# Mutating a nanobody against a DUF2958 protein

The target was a DUF2958 domain-containing protein from Coriobacteriia: MPSGPMDEGSEEMQKLVTKAIEGKAPALYETDIEGRDPFEAVAVAHYFSVFNGWDWYMTEYDPASRMAYGFVNGLEGEFGYFSIAEFEQANKAAGFELIERDAYWRPRRLSDIDRIG

The starting binder was a nanobody (VHH): QVQLQESGGGLVQAGGSLRLSCAASGNTDSIDLMGWYRQAPGKERELVASIASNGYIVYADSVKGRFTISRDNAKNTVYLQMNSLKPEDTAVYYCAALVYFSESLRTGLLADAFYWGQGTQVTVSS

The predicted pose of the binder on its target:
């Protein structure tokens, strides 16, 4: 955490799920449509870490559990769940935005993302 | 498993310099990030500086221009050169390592991804 006012988050950790994202994101399992290519799902948010080069593309989100689903481009690309609460905990423990929300992300299908494929 | 050993702390006059070292051992190929944190009495632990295996570096605003983090990959060792030390730099300094290549982020065990040294005291007298 930065050496400034730590108690209040005045150095502001970036908000990882905005109201816009929450309003756009399907609930968990909603993009699991029989017969549909899973890469046709829309990534409503993109998260990344400059420290390891990983990307997380959110296609589903549950505000109650703070769990997301989507495509994780790490050592290998794969669909999986990831916790927004855990991203926040990691950033708090690190004291900086270890994992960042892509502030310029525009929703698009996974199949339209160049880094995936 | 990663083990971290700090050294180089001590007592120094304001305006002086110290160099901290942190040697990593064990499964060091899995380390994504190493860094230095500090905790003064009655305060929360705070970031000082960190360096990723890809060379990306972060400094706390309070130490920019005075402290330099560097690494020696051959020795799996990270250094913190602390110049122009001030009494407010007095704290226990902890080395930390973060392992992202484990299943921690996929399994929700991120707290287990951080490894910490035992700390080394830095005291800056006026």
């Amino acid at each position: 955490m930065p050496s400034g006012p730590m108690d209040e988050g005045s150095e502001e950790m970036q908000k990882l799920v905005t109201k816009a994202i929450e309003g756009k994101a399907p609930a968990l399992y909603e993009t699991d449509i029989e017969g549909r290519d899973p890469f046709e799902a829309v990534a409503v948010a993109h998260y990344f870490s400059v420290f390891n080069g990983w990307d997380w593309y959110m296609t589903e989100y549950d505000p109650a559990s703070r769990m997301a689903y989507g495509f994780v481009n790490g050592l290998e690309g794969e669909f999986g769940y990831f916790s927004i609460a855990e991203f926040e905990q990691a950033n708090k423990a690190a004291g900086f935005e270890l994992i960042e929300r892509d502030a310029y992300w525009r929703p698009r299908r996974l199949s339209d993302i160049d880094r995936i494929g | 498993q990663v083990q971290l050993q700090e050294s180089g702390g001590g007592l120094v006059q304001a305006g002086g310099s110290l160099r901290l070292s942190c040697a990593a051992s064990g499964n060091t190929d899995s380390i994504d990030l190493m860094g230095w944190y500090r905790q003064a009495p009655g305060k929360e632990r705070e970031l000082v500086a960190s360096i990723a295996s890809n060379g990306y570096i972060v400094y706390a605003d309070s130490v920019k221009g005075r402290f330099t983090i560097s690494r020696d990959n051959a020795k799996n060792t990270v250094y913190l050169q602390m110049n122009s030390l001030k009494p407010e730099d007095t704290a226990v300094y902890y080395c930390a390592a973060l392992v992202y290549f484990s299943e921690s982020l996929r399994t929700g065990l991120l707290a287990d991804a951080f490894y910490w040294g035992q700390g080394t005291q830095v005291t800056v007298s006026s």

Numbering runs sequentially along each chain and follows no antibody scheme. All structures and outcomes here were computed, and none was verified by measurement.

The site combined hydrophobic loop residues (V50, F51, F96, L98), strand residues (W56, E78) and a helical face (A90, A93, A94). The nanobody's CDR1, CDR2 and framework gathered around target F51 and F96, while CDR3 reached across to the strands and helix. Each mutant was made from, and compared with, the best design so far, called the incumbent.

## Y56Q

The CDR2 mutant Y56Q scored below the starting design. The tyrosine had rested against target V50 and F51, and with glutamine the binder could not be placed reliably. A flexible amide was probably a poor substitute for a ring on this nonpolar patch.

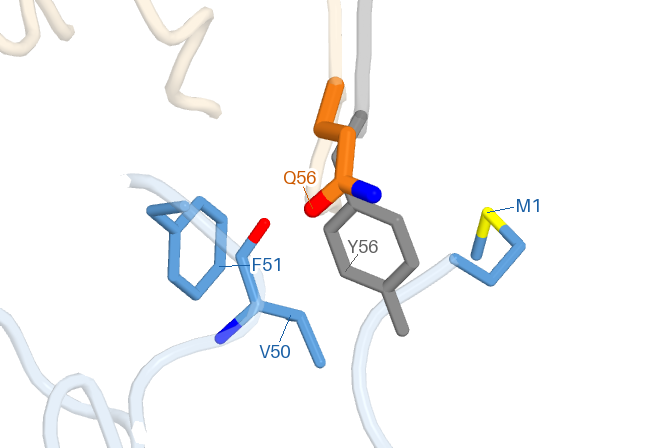
Y56Q beside target V50 and F51, with the old side chain gray, the new one orange and target residues blue. Dashes in these pictures mark polar contacts in a single prediction; a bond that most other predictions lack is treated as absent in the text.

## F101W/L109A

With F101W/L109A in CDR3, the modelled interface improved, and this mutant became the incumbent. F101 had made no consistent contact, whereas W101, in a shifted pose, lay against target S49, N52, L98 and I99. Binder S102 also gained a hydrogen bond to target N52, and L109A gave up only a glancing contact with target E86. The larger ring plausibly drove the gain, although neither mutation was tested alone.

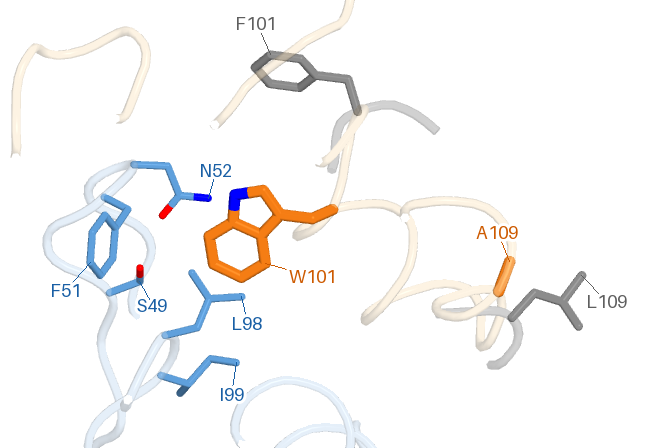
F101W/L109A with target S49, F51, N52, L98 and I99, the old binder superposed on the new pose.

## Y56R

Y56R was predicted to weaken binding greatly. The CDR2 ring covering target V50 and F51 was removed, and no dependable pose emerged. Like glutamine, arginine apparently could not replace an aromatic face.

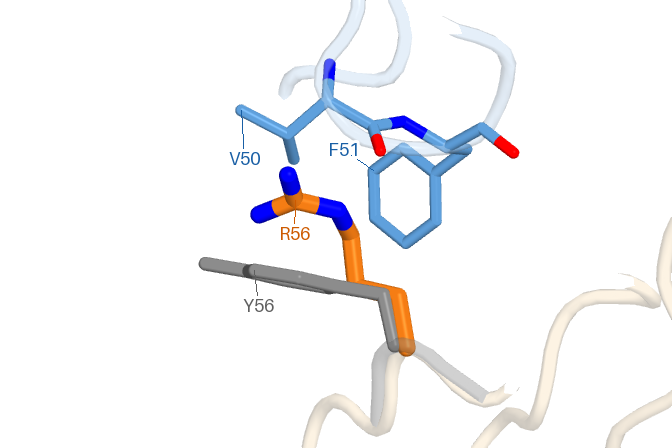
Y56R laid onto the earlier pose, beside target V50 and F51.

## W101K

The modelled interaction became much weaker with W101K. Lysine held none of the tryptophan's contacts with target S49, N52, L98 and I99. The pose shifted, and binder N54 and S102 lost hydrogen bonds to the target's F51 backbone and N52, respectively. This suggested that the broad indole anchored CDR3.

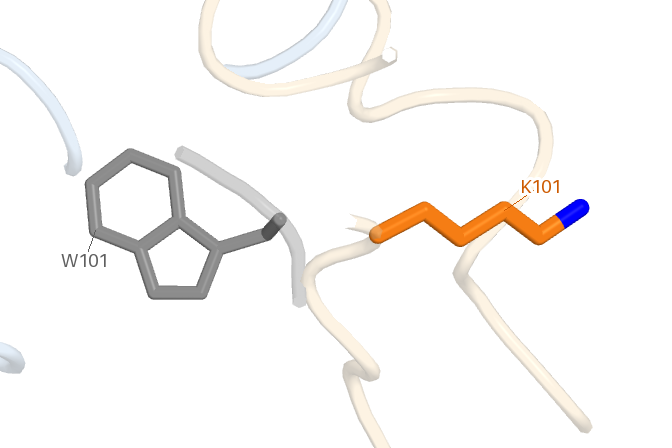
W101K, with the old binder superposed on the new pose.

## L105F

L105F, in CDR3, scored below the incumbent. Phenylalanine kept the leucine's contacts with target F87 and I99 but exchanged E86 for W56, and binder L110 parted from target Q89. The branched leucine may have fitted the helix better than a flat ring.

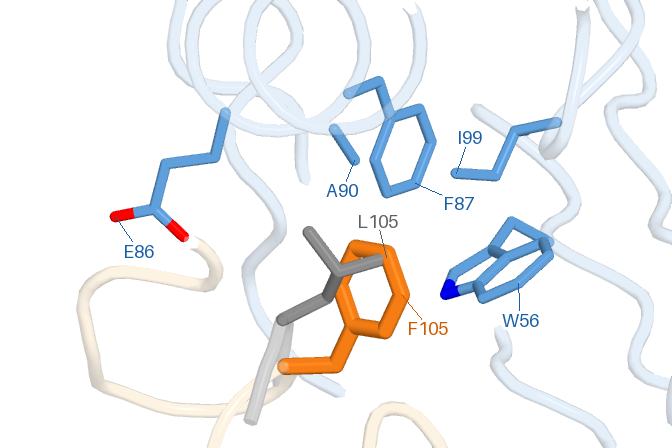
L105F among target W56, E86, F87, A90 and I99.

## L33V/Y56S

The modelled interface deteriorated sharply with L33V/Y56S. Binder L33 in CDR1 and Y56 in CDR2 had both touched target F51, and shortening them together left the binding mode uncertain. Losing the tyrosine was a likely cause, given the earlier mutants, but the valine's share was unknown.

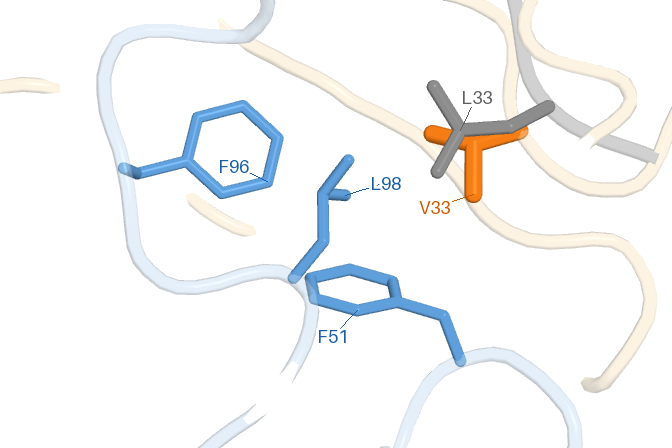
L33V near target F51, F96 and L98.

## S50R

S50R, in CDR2, scored far below the incumbent. The small serine had sat against target F96, and the mutant had no reliable placement. There was probably too little room for a long, charged side chain beside that ring.

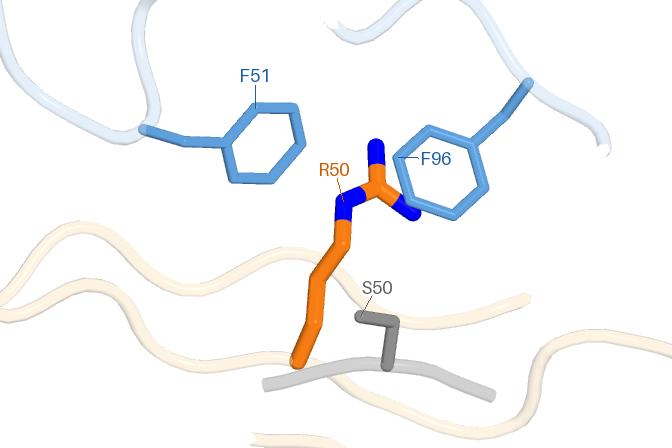
S50R beside target F51 and F96.

## S102N

S102N, in CDR3, made the modelled interaction much weaker. Asparagine retained the hydrogen bond to target N52 and the contact with W54, and even added packing against N52. However, the pose shifted and binder L110 lost target Q89. The local contacts did not explain so large a penalty.

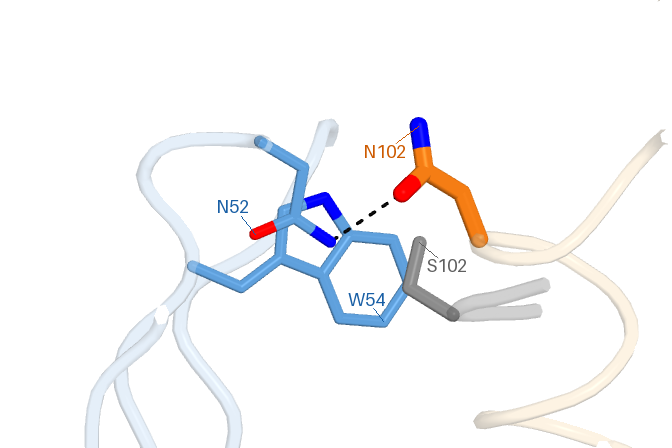
S102N beside target N52 and W54.

## L33Q

The CDR1 mutation L33Q was predicted to strengthen binding and was carried forward. Glutamine lay against target F51 as leucine had, while binder F114 regained a contact with target A94. Its methylenes may have preserved packing while the amide suited a partly exposed position, though the contacts gave no clear reason.

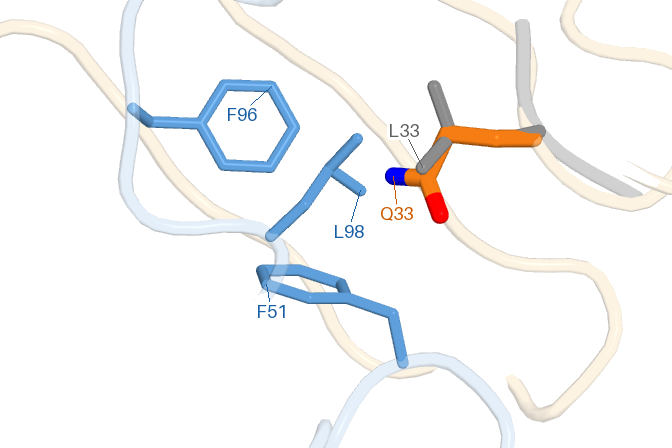
L33Q near target F51, F96 and L98.

## S102D/G108N

The CDR3 pair S102D/G108N scored far below the new incumbent. S102 had hydrogen-bonded to target N52 and touched W54, while G108 had grazed target E86. The mutant could not be positioned with confidence. A charge beside W54 or the loss of glycine's flexibility could each have been responsible.

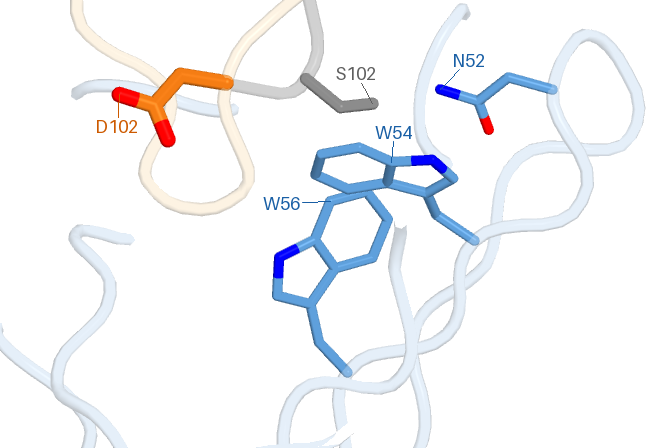
S102D with target N52, W54 and W56.

## E103D

With E103D, the modelled interface deteriorated greatly. This CDR3 glutamate had only brushed target W54, and aspartate made no lasting contact. In the shifted pose, binder G108 gained a backbone hydrogen bond to target E86, but binder L105 left target E86 and F87, and binder R106 lost its salt bridge to target E78. Removing a methylene seemingly changed how the whole loop sat.

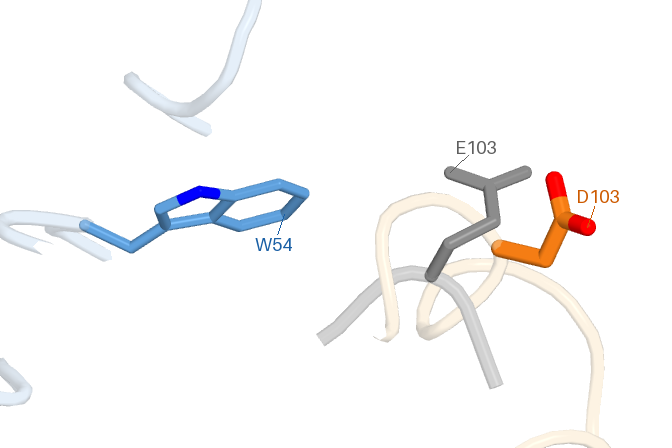
E103D beside target W54.

## S102G

S102G made the modelled interaction stronger and joined the incumbent. Glycine surrendered the serine's hydrogen bond and only skimmed target N52 and W54, so added contact was not the explanation. Minimal bulk or backbone freedom may have been worth more here than the bond.

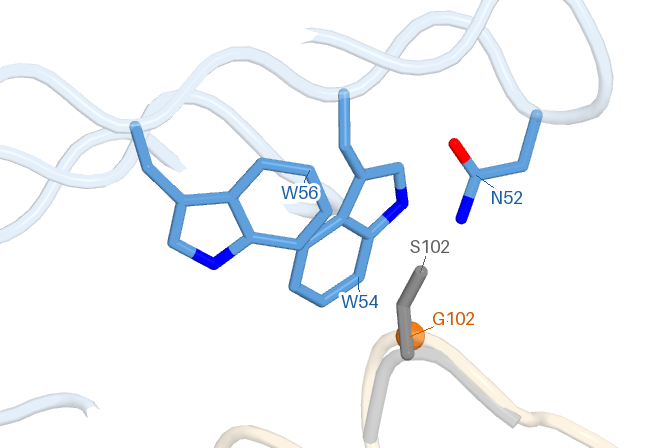
S102G with target N52, W54 and W56.

## G108R/L110N

A large weakening of binding was predicted for G108R/L110N. In CDR3, G108 had lain at the edge of target E86, and L110 had covered target Q89 and A90. No trustworthy pose remained. Either crowding at 108 or a polar group at 110 might have disrupted the fit to the helix.

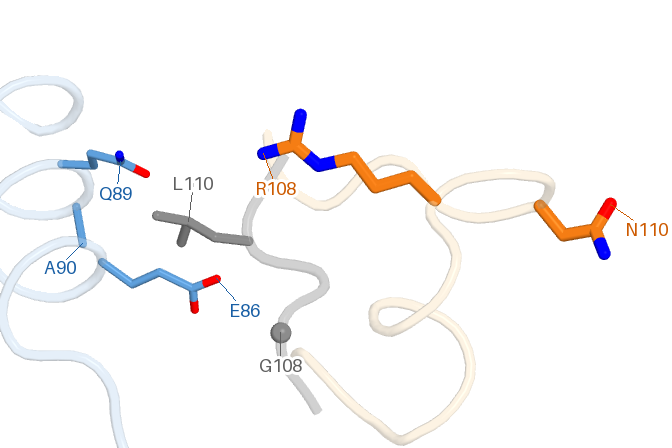
G108R/L110N laid onto the earlier pose, with target E86, Q89 and A90.

## L98F

The binder mutant L98F scored far below the incumbent. Its CDR3 leucine had met the target's own L98, and phenylalanine left the complex poorly defined. Since both side chains are hydrophobic, size or shape was the likely problem.

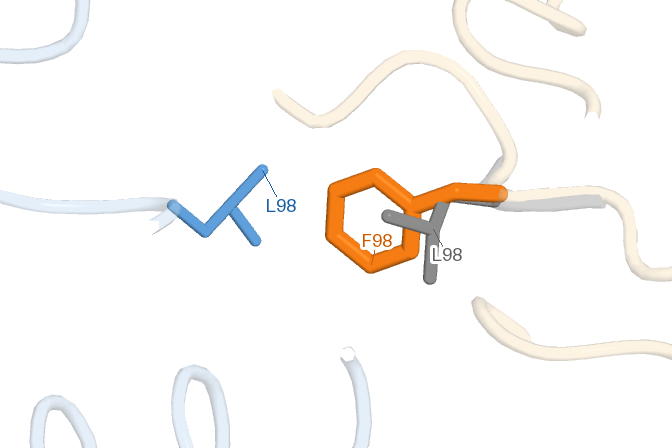
Binder L98F laid onto the earlier pose, opposite target L98.

## Y56H/G102I

The modelled interaction grew weaker with Y56H/G102I. Histidine kept a ring against target V50 and F51. Isoleucine reached target W54 and W56, but binder W101 lost its own contact with W56, and binder L110 left target Q89. Bulk at 102 may have competed with the neighbouring tryptophan, although the smaller ring at 56 could also have contributed.

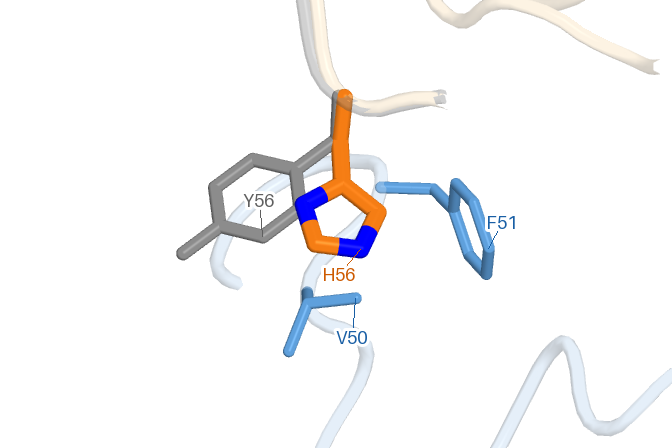
Y56H beside target V50 and F51.

## S104V/A109L/L110I

The CDR3 mutant S104V/A109L/L110I scored above the incumbent and replaced it. V104, like the serine, made no persistent contact. The restored L109 leaned on target E86, while I110 kept target A90, gave up Q89 and formed a backbone hydrogen bond to E86. Framework L47 also gained target G95. Better seating on the helix was a plausible cause, but no single mutation could be credited.

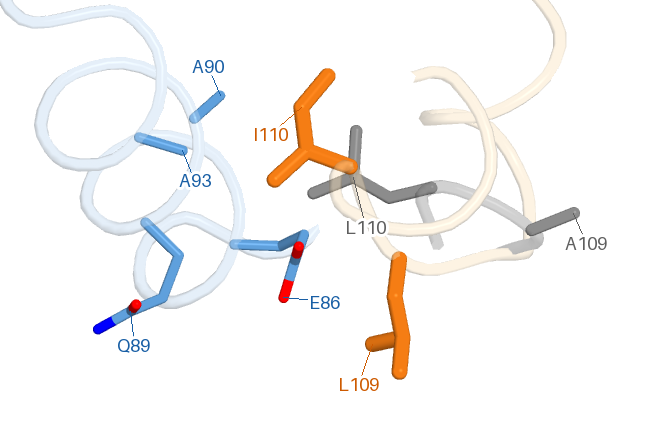
A109L and L110I along target E86, Q89, A90 and A93.

## S50I/R106Y

S50I/R106Y was predicted to weaken binding. I50 in CDR2 still met target F96, whereas Y106 in CDR3 replaced the salt bridge to target E78 with a hydrogen bond and lost W54. Binder N54 lost its bond to the target's F51 backbone, and binder L47 and L109 parted from target G95 and E86. The missing charge probably mattered, though its effect was not isolated.

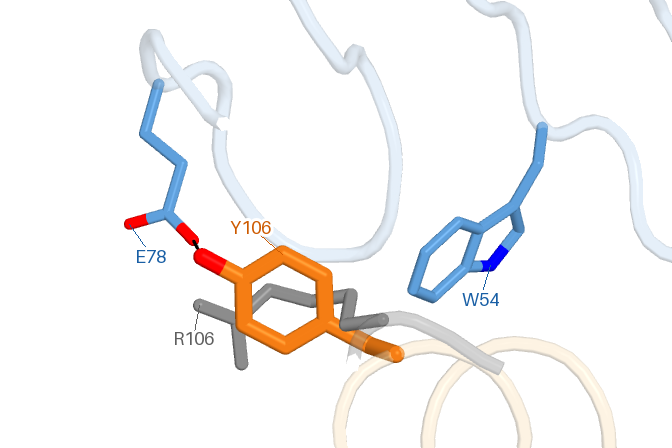
R106Y beside target W54 and E78.

## R106G

R106G scored below the incumbent. Glycine removed the salt bridge to target E78 and the packing against W54 and E78, and binder L47 and L109 again lost contacts. Gains that included backbone hydrogen bonds from binder G106 and G108 to target E86 did not compensate. Both replacements of R106 thus pointed to the value of a long, cationic side chain.

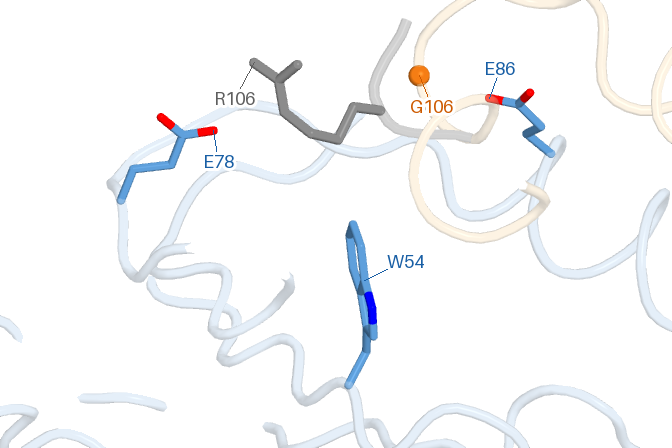
R106G with target W54, E78 and E86.

## The final design: L33Q/F101W/S102G/S104V/L110I

The best design overall came from the S104V/A109L/L110I step and scored far above the start, with a confidently predicted interface. Position 109 had returned to its original leucine.

Its sequence was: QVQLQESGGGLVQAGGSLRLSCAASGNTDSIDQMGWYRQAPGKERELVASIASNGYIVYADSVKGRFTISRDNAKNTVYLQMNSLKPEDTAVYYCAALVYWGEVLRTGLIADAFYWGQGTQVTVSS

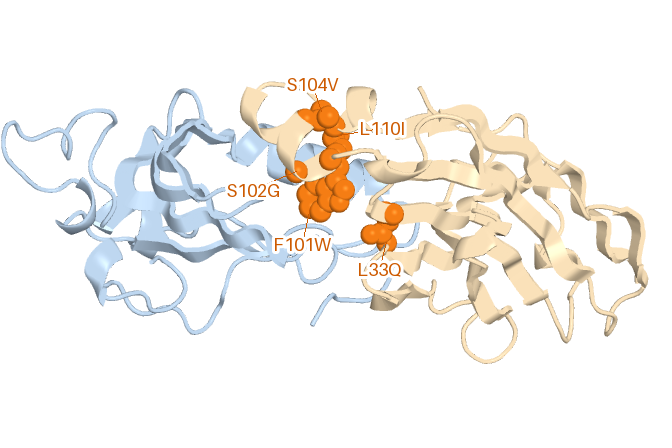
The final complex, with the target pale blue, the binder pale orange and side chains that differ from the start as orange spheres.

## What the predictions favored

Around target V50, F51 and F96, the predictions favored tyrosine at binder position 56, a small serine at 50 and glutamine over leucine at 33. Binder Y37 and N54 supplied hydrogen bonds to the target backbone, but were never varied.

In CDR3, they favored tryptophan at 101 against target N52, L98 and I99, followed by glycine at 102 and glutamate at 103. Leucine was preferred at 98 and 105, and arginine at 106 paired with target E78. Aliphatic residues at 109 and 110 suited the helix, on the evidence of combined mutations only.

The changes to avoid, by these predictions, were removing the ring at binder position 56 or 101, placing arginine at 50, enlarging 102, shortening 103, putting phenylalanine at 98 or 105, and losing the arginine at 106. Extra local contacts often failed to help when the rest of CDR3 lost its fit.